Designing a minibinder against Oenococcus hypoxanthine phosphoribosyltransferase

Target sequence: MTDTDPRFSKILHDHREIETAAKRIGAQIDRDYAGKTPILVVVLKGAVMWAGDLFKNISIDVEMDFIDIASYHGGIASSNEITLRTDLTSDVKDRDVIIVEDIVDTGLSLRYLESLLSRRGARSVKTATMLNKQKGHKVDIRADYVGFEIDNEFVAGYGLDYQEIWRNLPFIGVVNPDIYS

Starting binder, 63 residues: MRTIEELIEELERLAARLGPQGEEEAEAAEFALRYYLRLGEDEFARRLARLFIDVFRRRVRAQ

Computed backbone of the complex, before any changes:
């Protein structure tokens, strides 16, 4: 496979590599939750393709729900406020929950979700993320299942957007710096 | 057995009842479905669509 797409400076992971990661993590989830029925809480919109790959590769019974959160700043520095745009409908009290994320960057959305679900009485809360930017973390938080560790680079594709486009690309790429600033 | 087109239409009907945000969320779900259809995994795409429909039905009922 050659990288001939000028929108990206490099291709990090193609769909084959992502499927392989989903198989690995799905097997881990099968073992960790044997005899249980966890709820996969998919963080919209970016995590939907990753969630599909995980569902394909999990053999135990699971439930699915969606949650949609956003950062909102009335002109202040990004990422310190998280708001709930669409809540999940599942009762998570005494349930095992797996948050499904496309990327853990600052960790603020993950911290928010873990706190929210714990306050609602979830028995356990873990996270399965496709990507982890360890160097981007602003808080001491970590996902329990990680598809790929990536450098502190701006990425898009496979559910991850650039200005609401490119979510549908069948790969994850580093966006060419000439395109953004 | 319902076709993928029938399932997508049901998803869109449910999403319309949730307003513009629900429609955006259904669009994201449909991207995932179209991805699996491009891979030739039609049975999985139908299974995944039914899961999405179940989620949207619960959201409509919760309104």
């Amino acid at each position: 496979m050659t990288d001939t797409d000028p929108r990206f400076s490099k291709i990090l992971h193609d769909h084959r590599e992502i499927e392989t990661a989903a198989k690995r993590i799905g097997a881990q989830i099968d073992r960790d939750y044997a005899g249980k029925t966890p709820i996969l809480v998919v963080v919209l919109k970016g995590a939907v393709m990753w969630a599909g790959d995980l569902f394909k590769n999990i053999s135990i019974d699971v439930e699915m729900d969606f949650i949609d959160i956003a950062s909102y700043h009335g002109g202040i520095a990004s990422s310190n406020e998280i708001t709930l745009r669409t809540d999940l409908t599942s009762d998570v009290k005494d349930r095992d929950v797996i948050i499904v994320e496309d990327i853990v960057d600052t960790g603020l959305s993950l911290r928010y979700l873990e706190s929210l679900l714990s306050r609602r009485g979830a028995r356990s809360v873990k996270t399965a993320t496709m990507l982890n930017k360890q160097k981007g973390h602003k808080v001491d938080i970590r996902a329990d299942y990680v598809g790929f560790e990536i450098d502190n680079e701006f990425v898009a594709g496979y559910g991850l957007d650039y200005q609401e486009i490119w979510r549908n690309l069948p790969f994850i790429g580093v966006v060419n710096p000439d395109i953004y600033s | 057995m319902r076709t993928i087109e029938e399932l997508i239409e049901e998803l869109e009907r449910l999403a319309a009842r949730l307003g513009p945000q629900g429609e955006e969320e259904a669009e994201a779900a449909e991207f995932a479905l179209r991805y699996y259809l491009r891979l030739g995994e039609d049975e999985f795409a139908r299974r995944l669509a039914r899961l999405f429909i179940d989620v949207f039905r619960r959201r409509v009922r919760a309104q």

The target site spans helices, strands and loops. It combines nonpolar residues (L44, V48, M49, F55, M64, F66) with charged ones (K45, D53, K56, D65, D68, R85), and the binder meets it with helices 2 and 3. All structures and binding outcomes here are computed predictions, not measurements. Each step makes substitutions in the current lead, the best binder so far.

1. Q: E25 touches target L44 and hydrogen-bonds to T86, close to the like-charged D68. F52 rests on target M64 and F66. Would E25S with F52A be expected to hurt the binder's grip?
A: Yes, predicted binding is far weaker, and no reliable pose emerges. Losing the aromatic ring may be costly, but the two effects cannot be separated.

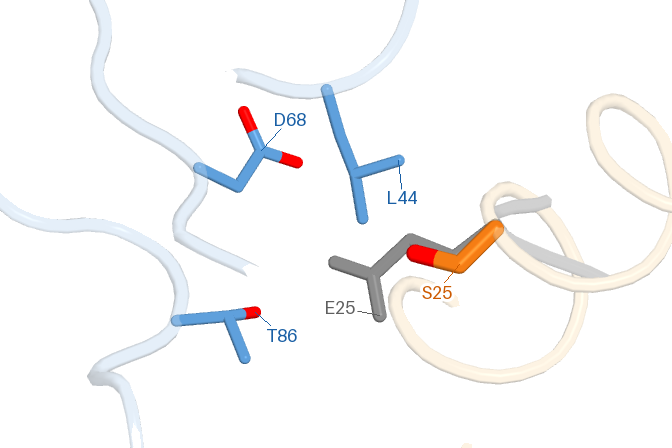
E25S overlaid on the earlier pose, with the old side chain gray, the new one orange, and target L44, D68 and T86 blue. Only one of the repeated predictions is pictured each time, with dashes for its possible hydrogen bonds; only those that persist from model to model count as bonds in the text.

2. Q: E24 forms salt bridges with target K45 and R85, and F52 lies against target M64 and F66. Is E24D with F52M predicted to bind more tightly than the current lead?
A: No, much less tightly, with its placement uncertain. Aspartate may not reach the positive charges, or methionine may replace the flat ring poorly.

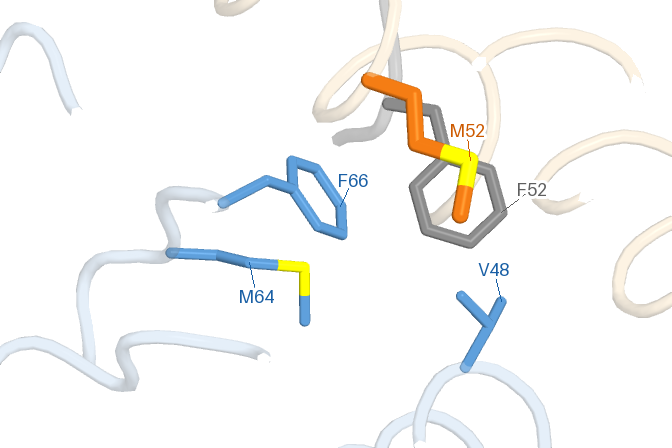
F52M with target V48, M64 and F66.

3. Q: Q21 contacts target R85 and hydrogen-bonds to T86, while L48 touches target F55. Should Q21D with L48H be considered a predicted gain in binding?
A: No, it is a large loss, leaving no dependable pose. A polar histidine may suit target F55 badly, though Q21D could also be responsible.

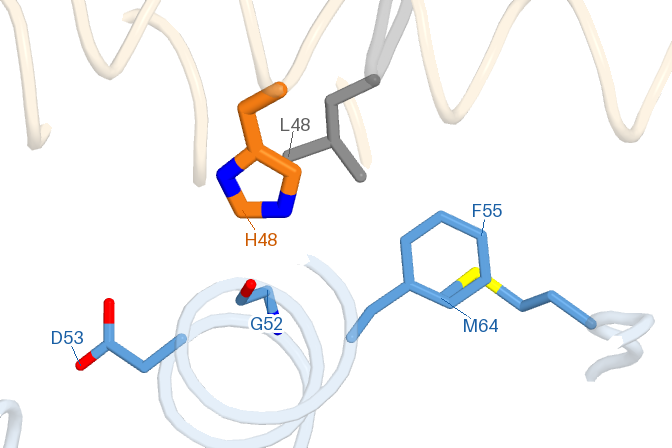
L48H with target G52, D53, F55 and M64.

4. Q: Y35 lies against target M49 and Y158, hydrogen-bonding to the latter. Would Y35F weaken the modelled grip?
A: No, it improves it greatly and becomes the current lead. F35 gives up the hydrogen bond, keeps both neighbors and adds target H15 and P170. Without its hydroxyl, the ring probably settles better into this largely nonpolar spot.

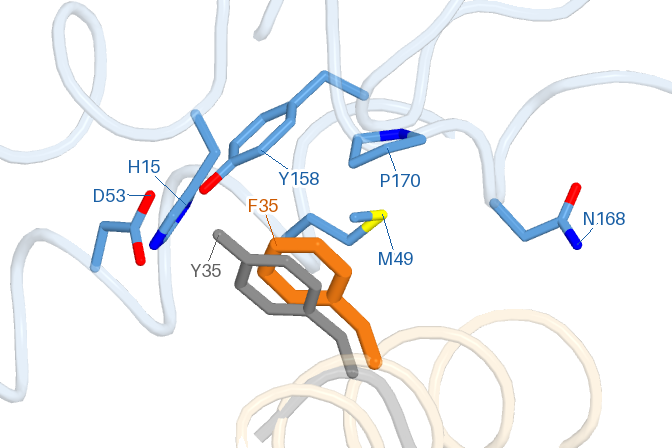
Y35F with target H15, M49, Y158 and P170.

5. Q: A29, in helix 2, only grazes target V48. Is A29E expected to bind more tightly than the current lead?
A: No, far less tightly. The pose is unresolved, but a plausible cause is the cost of burying a charge beside nonpolar target residues.

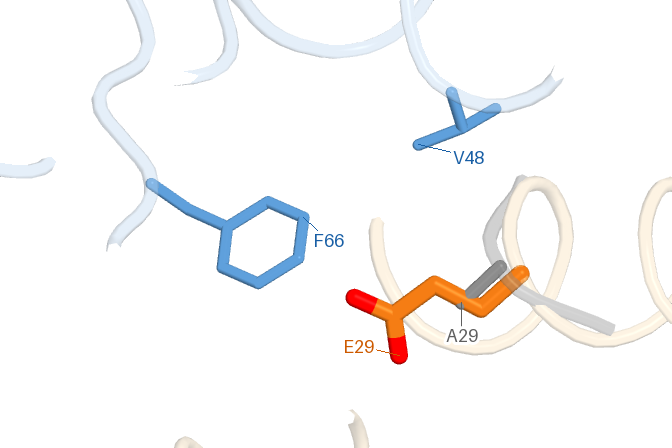
A29E with target V48 and F66.

6. Q: Q21 now hydrogen-bonds to target D68 and R85, and L51 touches target F55 and M64. Does Q21R with L51V count as a gain in computed binding?
A: Yes, and both substitutions enter the current lead. V51 keeps the same partners, R21 lies against target R85 despite their like charges, and binder Y36 gains a hydrogen bond to the target's G52 backbone. These contacts do not reveal which substitution helps.

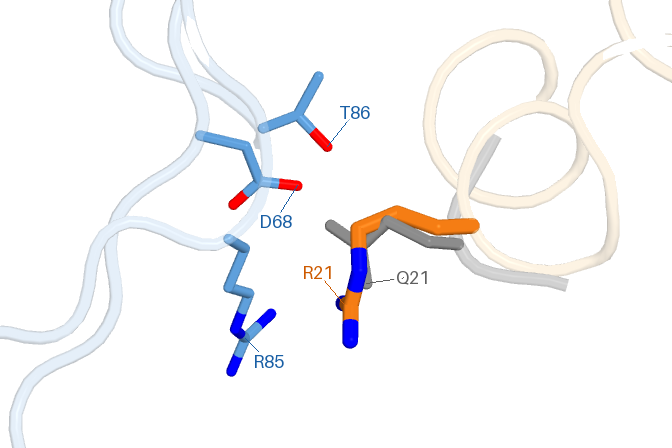
Q21R with target D68, R85 and T86.

7. Q: F52 sits against target V48, M64 and F66, and R58 hydrogen-bonds to the target's M64 backbone. Would F52D with R58W hurt predicted binding?
A: Yes, severely, and the binder cannot be placed reliably. A carboxylate in that hydrophobic patch is a likely problem, although tryptophan may also disrupt the backbone bond.

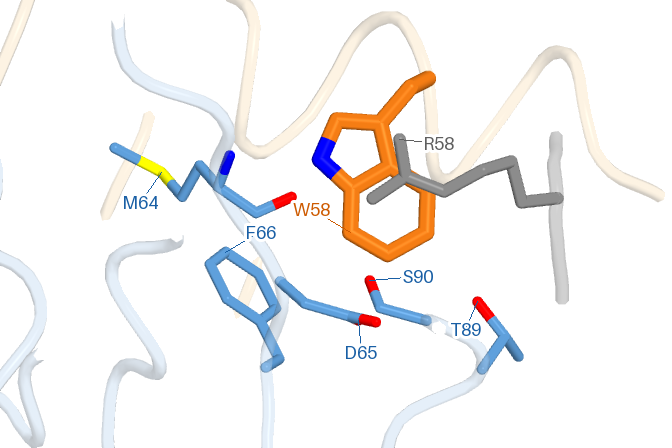
R58W overlaid on the earlier pose, with target M64, D65, F66 and T89.

8. Q: E24 pairs with target K45, and F44 leans on target F55 and K56. Does E24D with F44M bind more tightly than the current lead in the prediction?
A: No, much less tightly, with no trustworthy pose. E24D also appears in step 2, which casts suspicion on the shorter acid, but neither variant isolates it.

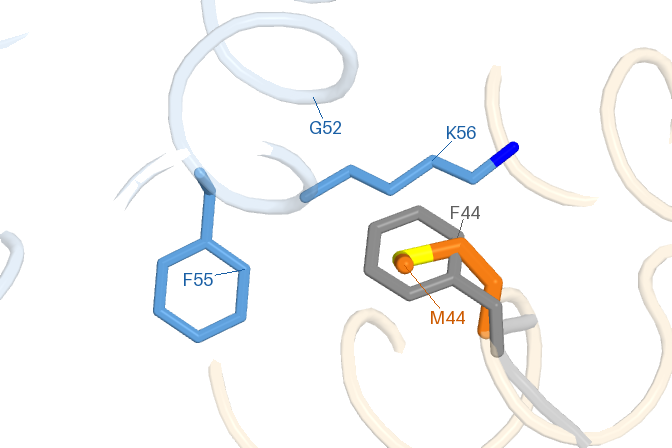
F44M overlaid on the earlier pose, with target G52, F55 and K56.

9. Q: E41, in the loop between helices 2 and 3, forms a salt bridge with target K56 and lies near target E19. Should E41P be expected to gain binding?
A: No, predicted binding falls sharply and the pose is uncertain. Proline cannot make the salt bridge and may also distort the loop.

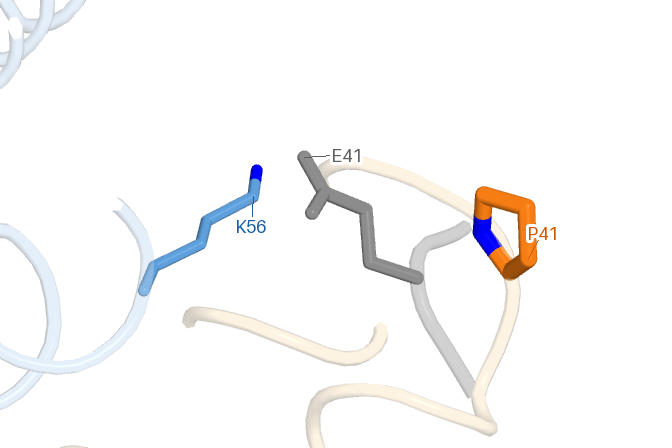
E41P overlaid on the earlier pose, with target K56.

10. Q: V55, in helix 3, touches target D65 and F66. Would V55S loosen the modelled grip?
A: Yes, greatly. S55 retains only target F66. Some contacts form elsewhere, but binder F52 loses target M64, binder F56 loses target F66, and binder Y36 loses its bond to target G52. The small polar residue seems to unsettle the packing of this lead.

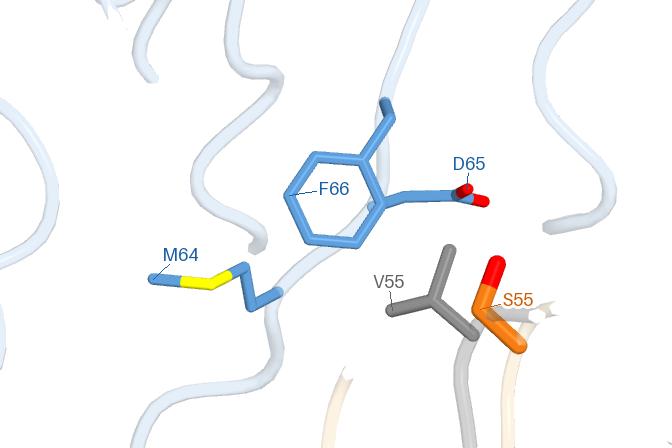
V55S with target M64, D65 and F66.

11. Q: A28 contacts target K45, while R47 just brushes target F55. Is A28W with R47K predicted to bind more tightly than the current lead?
A: No, far less tightly. W28 reaches target K45 and R167, and K47 remains peripheral. Binder F31 gains contacts, but F35 loses target H15 and Y36 loses its bond to target G52. The bulky indole may displace helix 2, though its effect is not isolated.

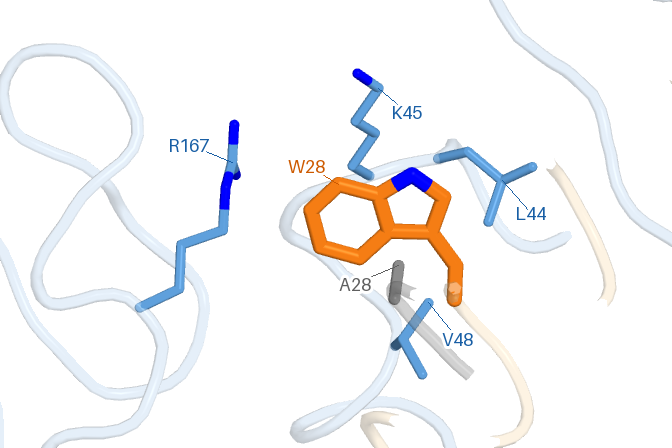
A28W with target L44, K45, V48 and R167.

12. Q: R21 lies against target R85, and E25 touches target L44, D68 and T86, so each has a like-charged neighbor. Should R21Y with E25R be considered a predicted gain?
A: No, it is a large loss. Y21 hydrogen-bonds to target T89, and R25 to the backbone of target F66 and D87. However, binder F35 loses target H15 and binder Y36 its bond to target G52, suggesting that the new bonds come with a poorer seating of helix 2.

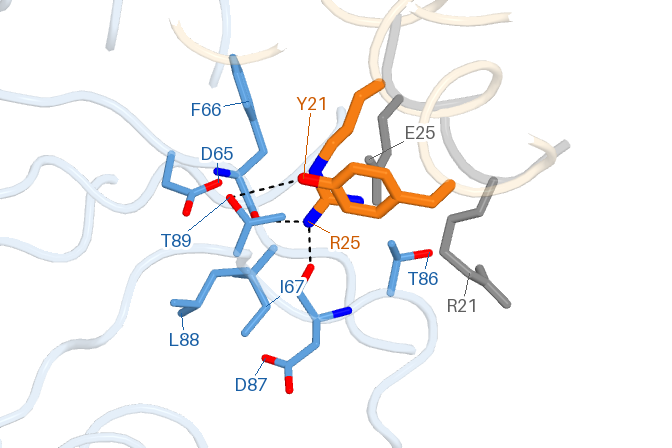
R21Y and E25R, with the old binder overlaid on the new pose, near target F66, T86, D87 and T89.

13. Q: A28 touches target K45, and F44 rests on target F55 and K56. Would A28I with F44Y hurt the computed grip?
A: No, binding is expected to hold about steady, and the current lead stays. I28 adds target V48 and R167, and Y44 hydrogen-bonds to the backbone of target G52 and K56. Binder A32 loses target V48 and M49, so gains and losses may cancel.

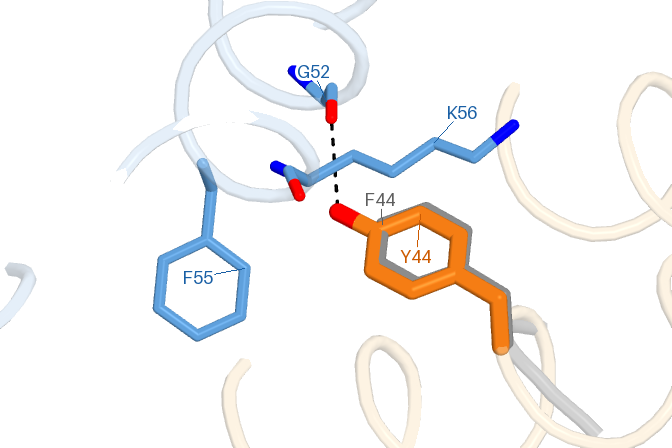
F44Y with target G52, F55 and K56.

14. Q: A29 scarcely reaches target V48, and V55 contacts target D65 and F66. Is A29F with V55S modelled to bind more tightly than the current lead?
A: Yes, more tightly, and both substitutions are carried forward. F29 nestles against target L44, V48 and F66, while S55 touches F66. Because V55S alone does badly on the same lead, the credit points to A29F. Its ring probably fills hydrophobic space that alanine leaves empty and glutamate suits poorly.

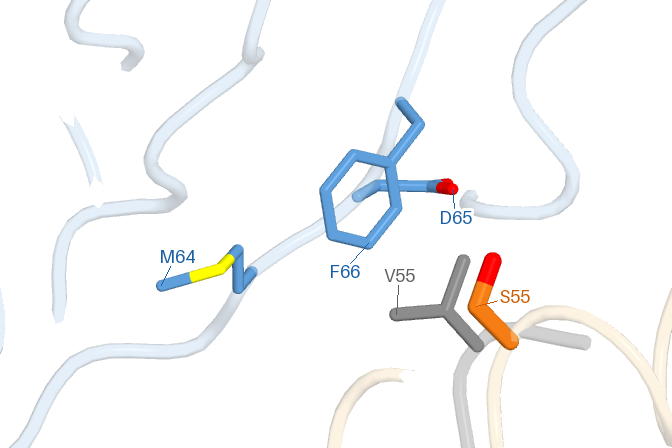
V55S with target M64, D65 and F66.

15. Q: R59, near the end of helix 3, touches target T86. Should R59W be expected to gain binding?
A: No, it loses predicted binding and is not kept. W59 contacts target F66, T86 and T89 and hydrogen-bonds to the D87 backbone. These added contacts do not explain the loss.

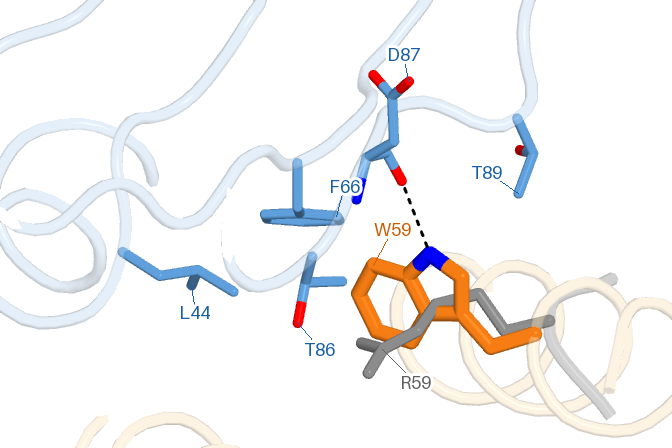
R59W with target F66, T86, D87 and T89.

The best design comes from step 14. It carries Q21R, A29F, Y35F, L51V and V55S, and is predicted to bind far better than the start, with a confidently modelled interface.

Final binder: MRTIEELIEELERLAARLGPRGEEEAEAFEFALRFYLRLGEDEFARRLARVFIDSFRRRVRAQ

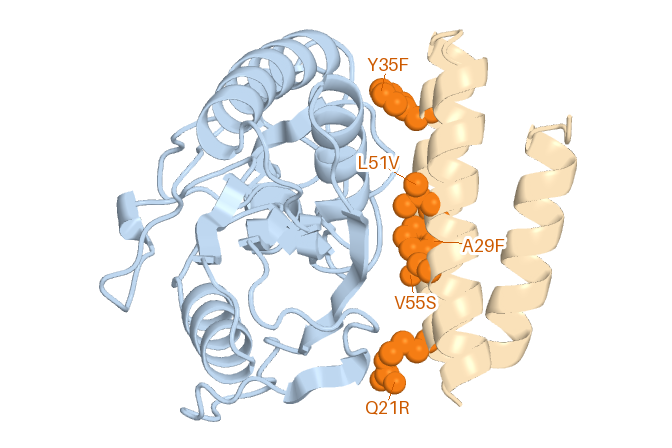
The final complex, with the target pale blue, the binder pale orange and side chains that differ from the start as orange spheres.

The predictions favor a binder that covers the target's nonpolar surface with well-fitted rings. The clearest cases are phenylalanine at binder position 35, against target H15, M49, Y158 and P170, and at position 29, against target L44, V48 and F66. Binder F44, L48, V51 and F52 extend this cover over target F55, M64 and F66, although these positions are only tested in pairs.

Around that core, the favored design keeps binder E24 and E41 paired with target K45 and K56, respectively. Binder E25 hydrogen-bonds to target T86, Y36 to target G52 and D53, and R58 forms a salt bridge with target D65.

The predictions argue against an acid at binder position 29, proline at 41, tryptophan at 59, and serine at 55 without F29. Less directly, they discourage replacing F52, shortening E24, reversing the charge of E25, or placing histidine at 48 or tryptophan at 28.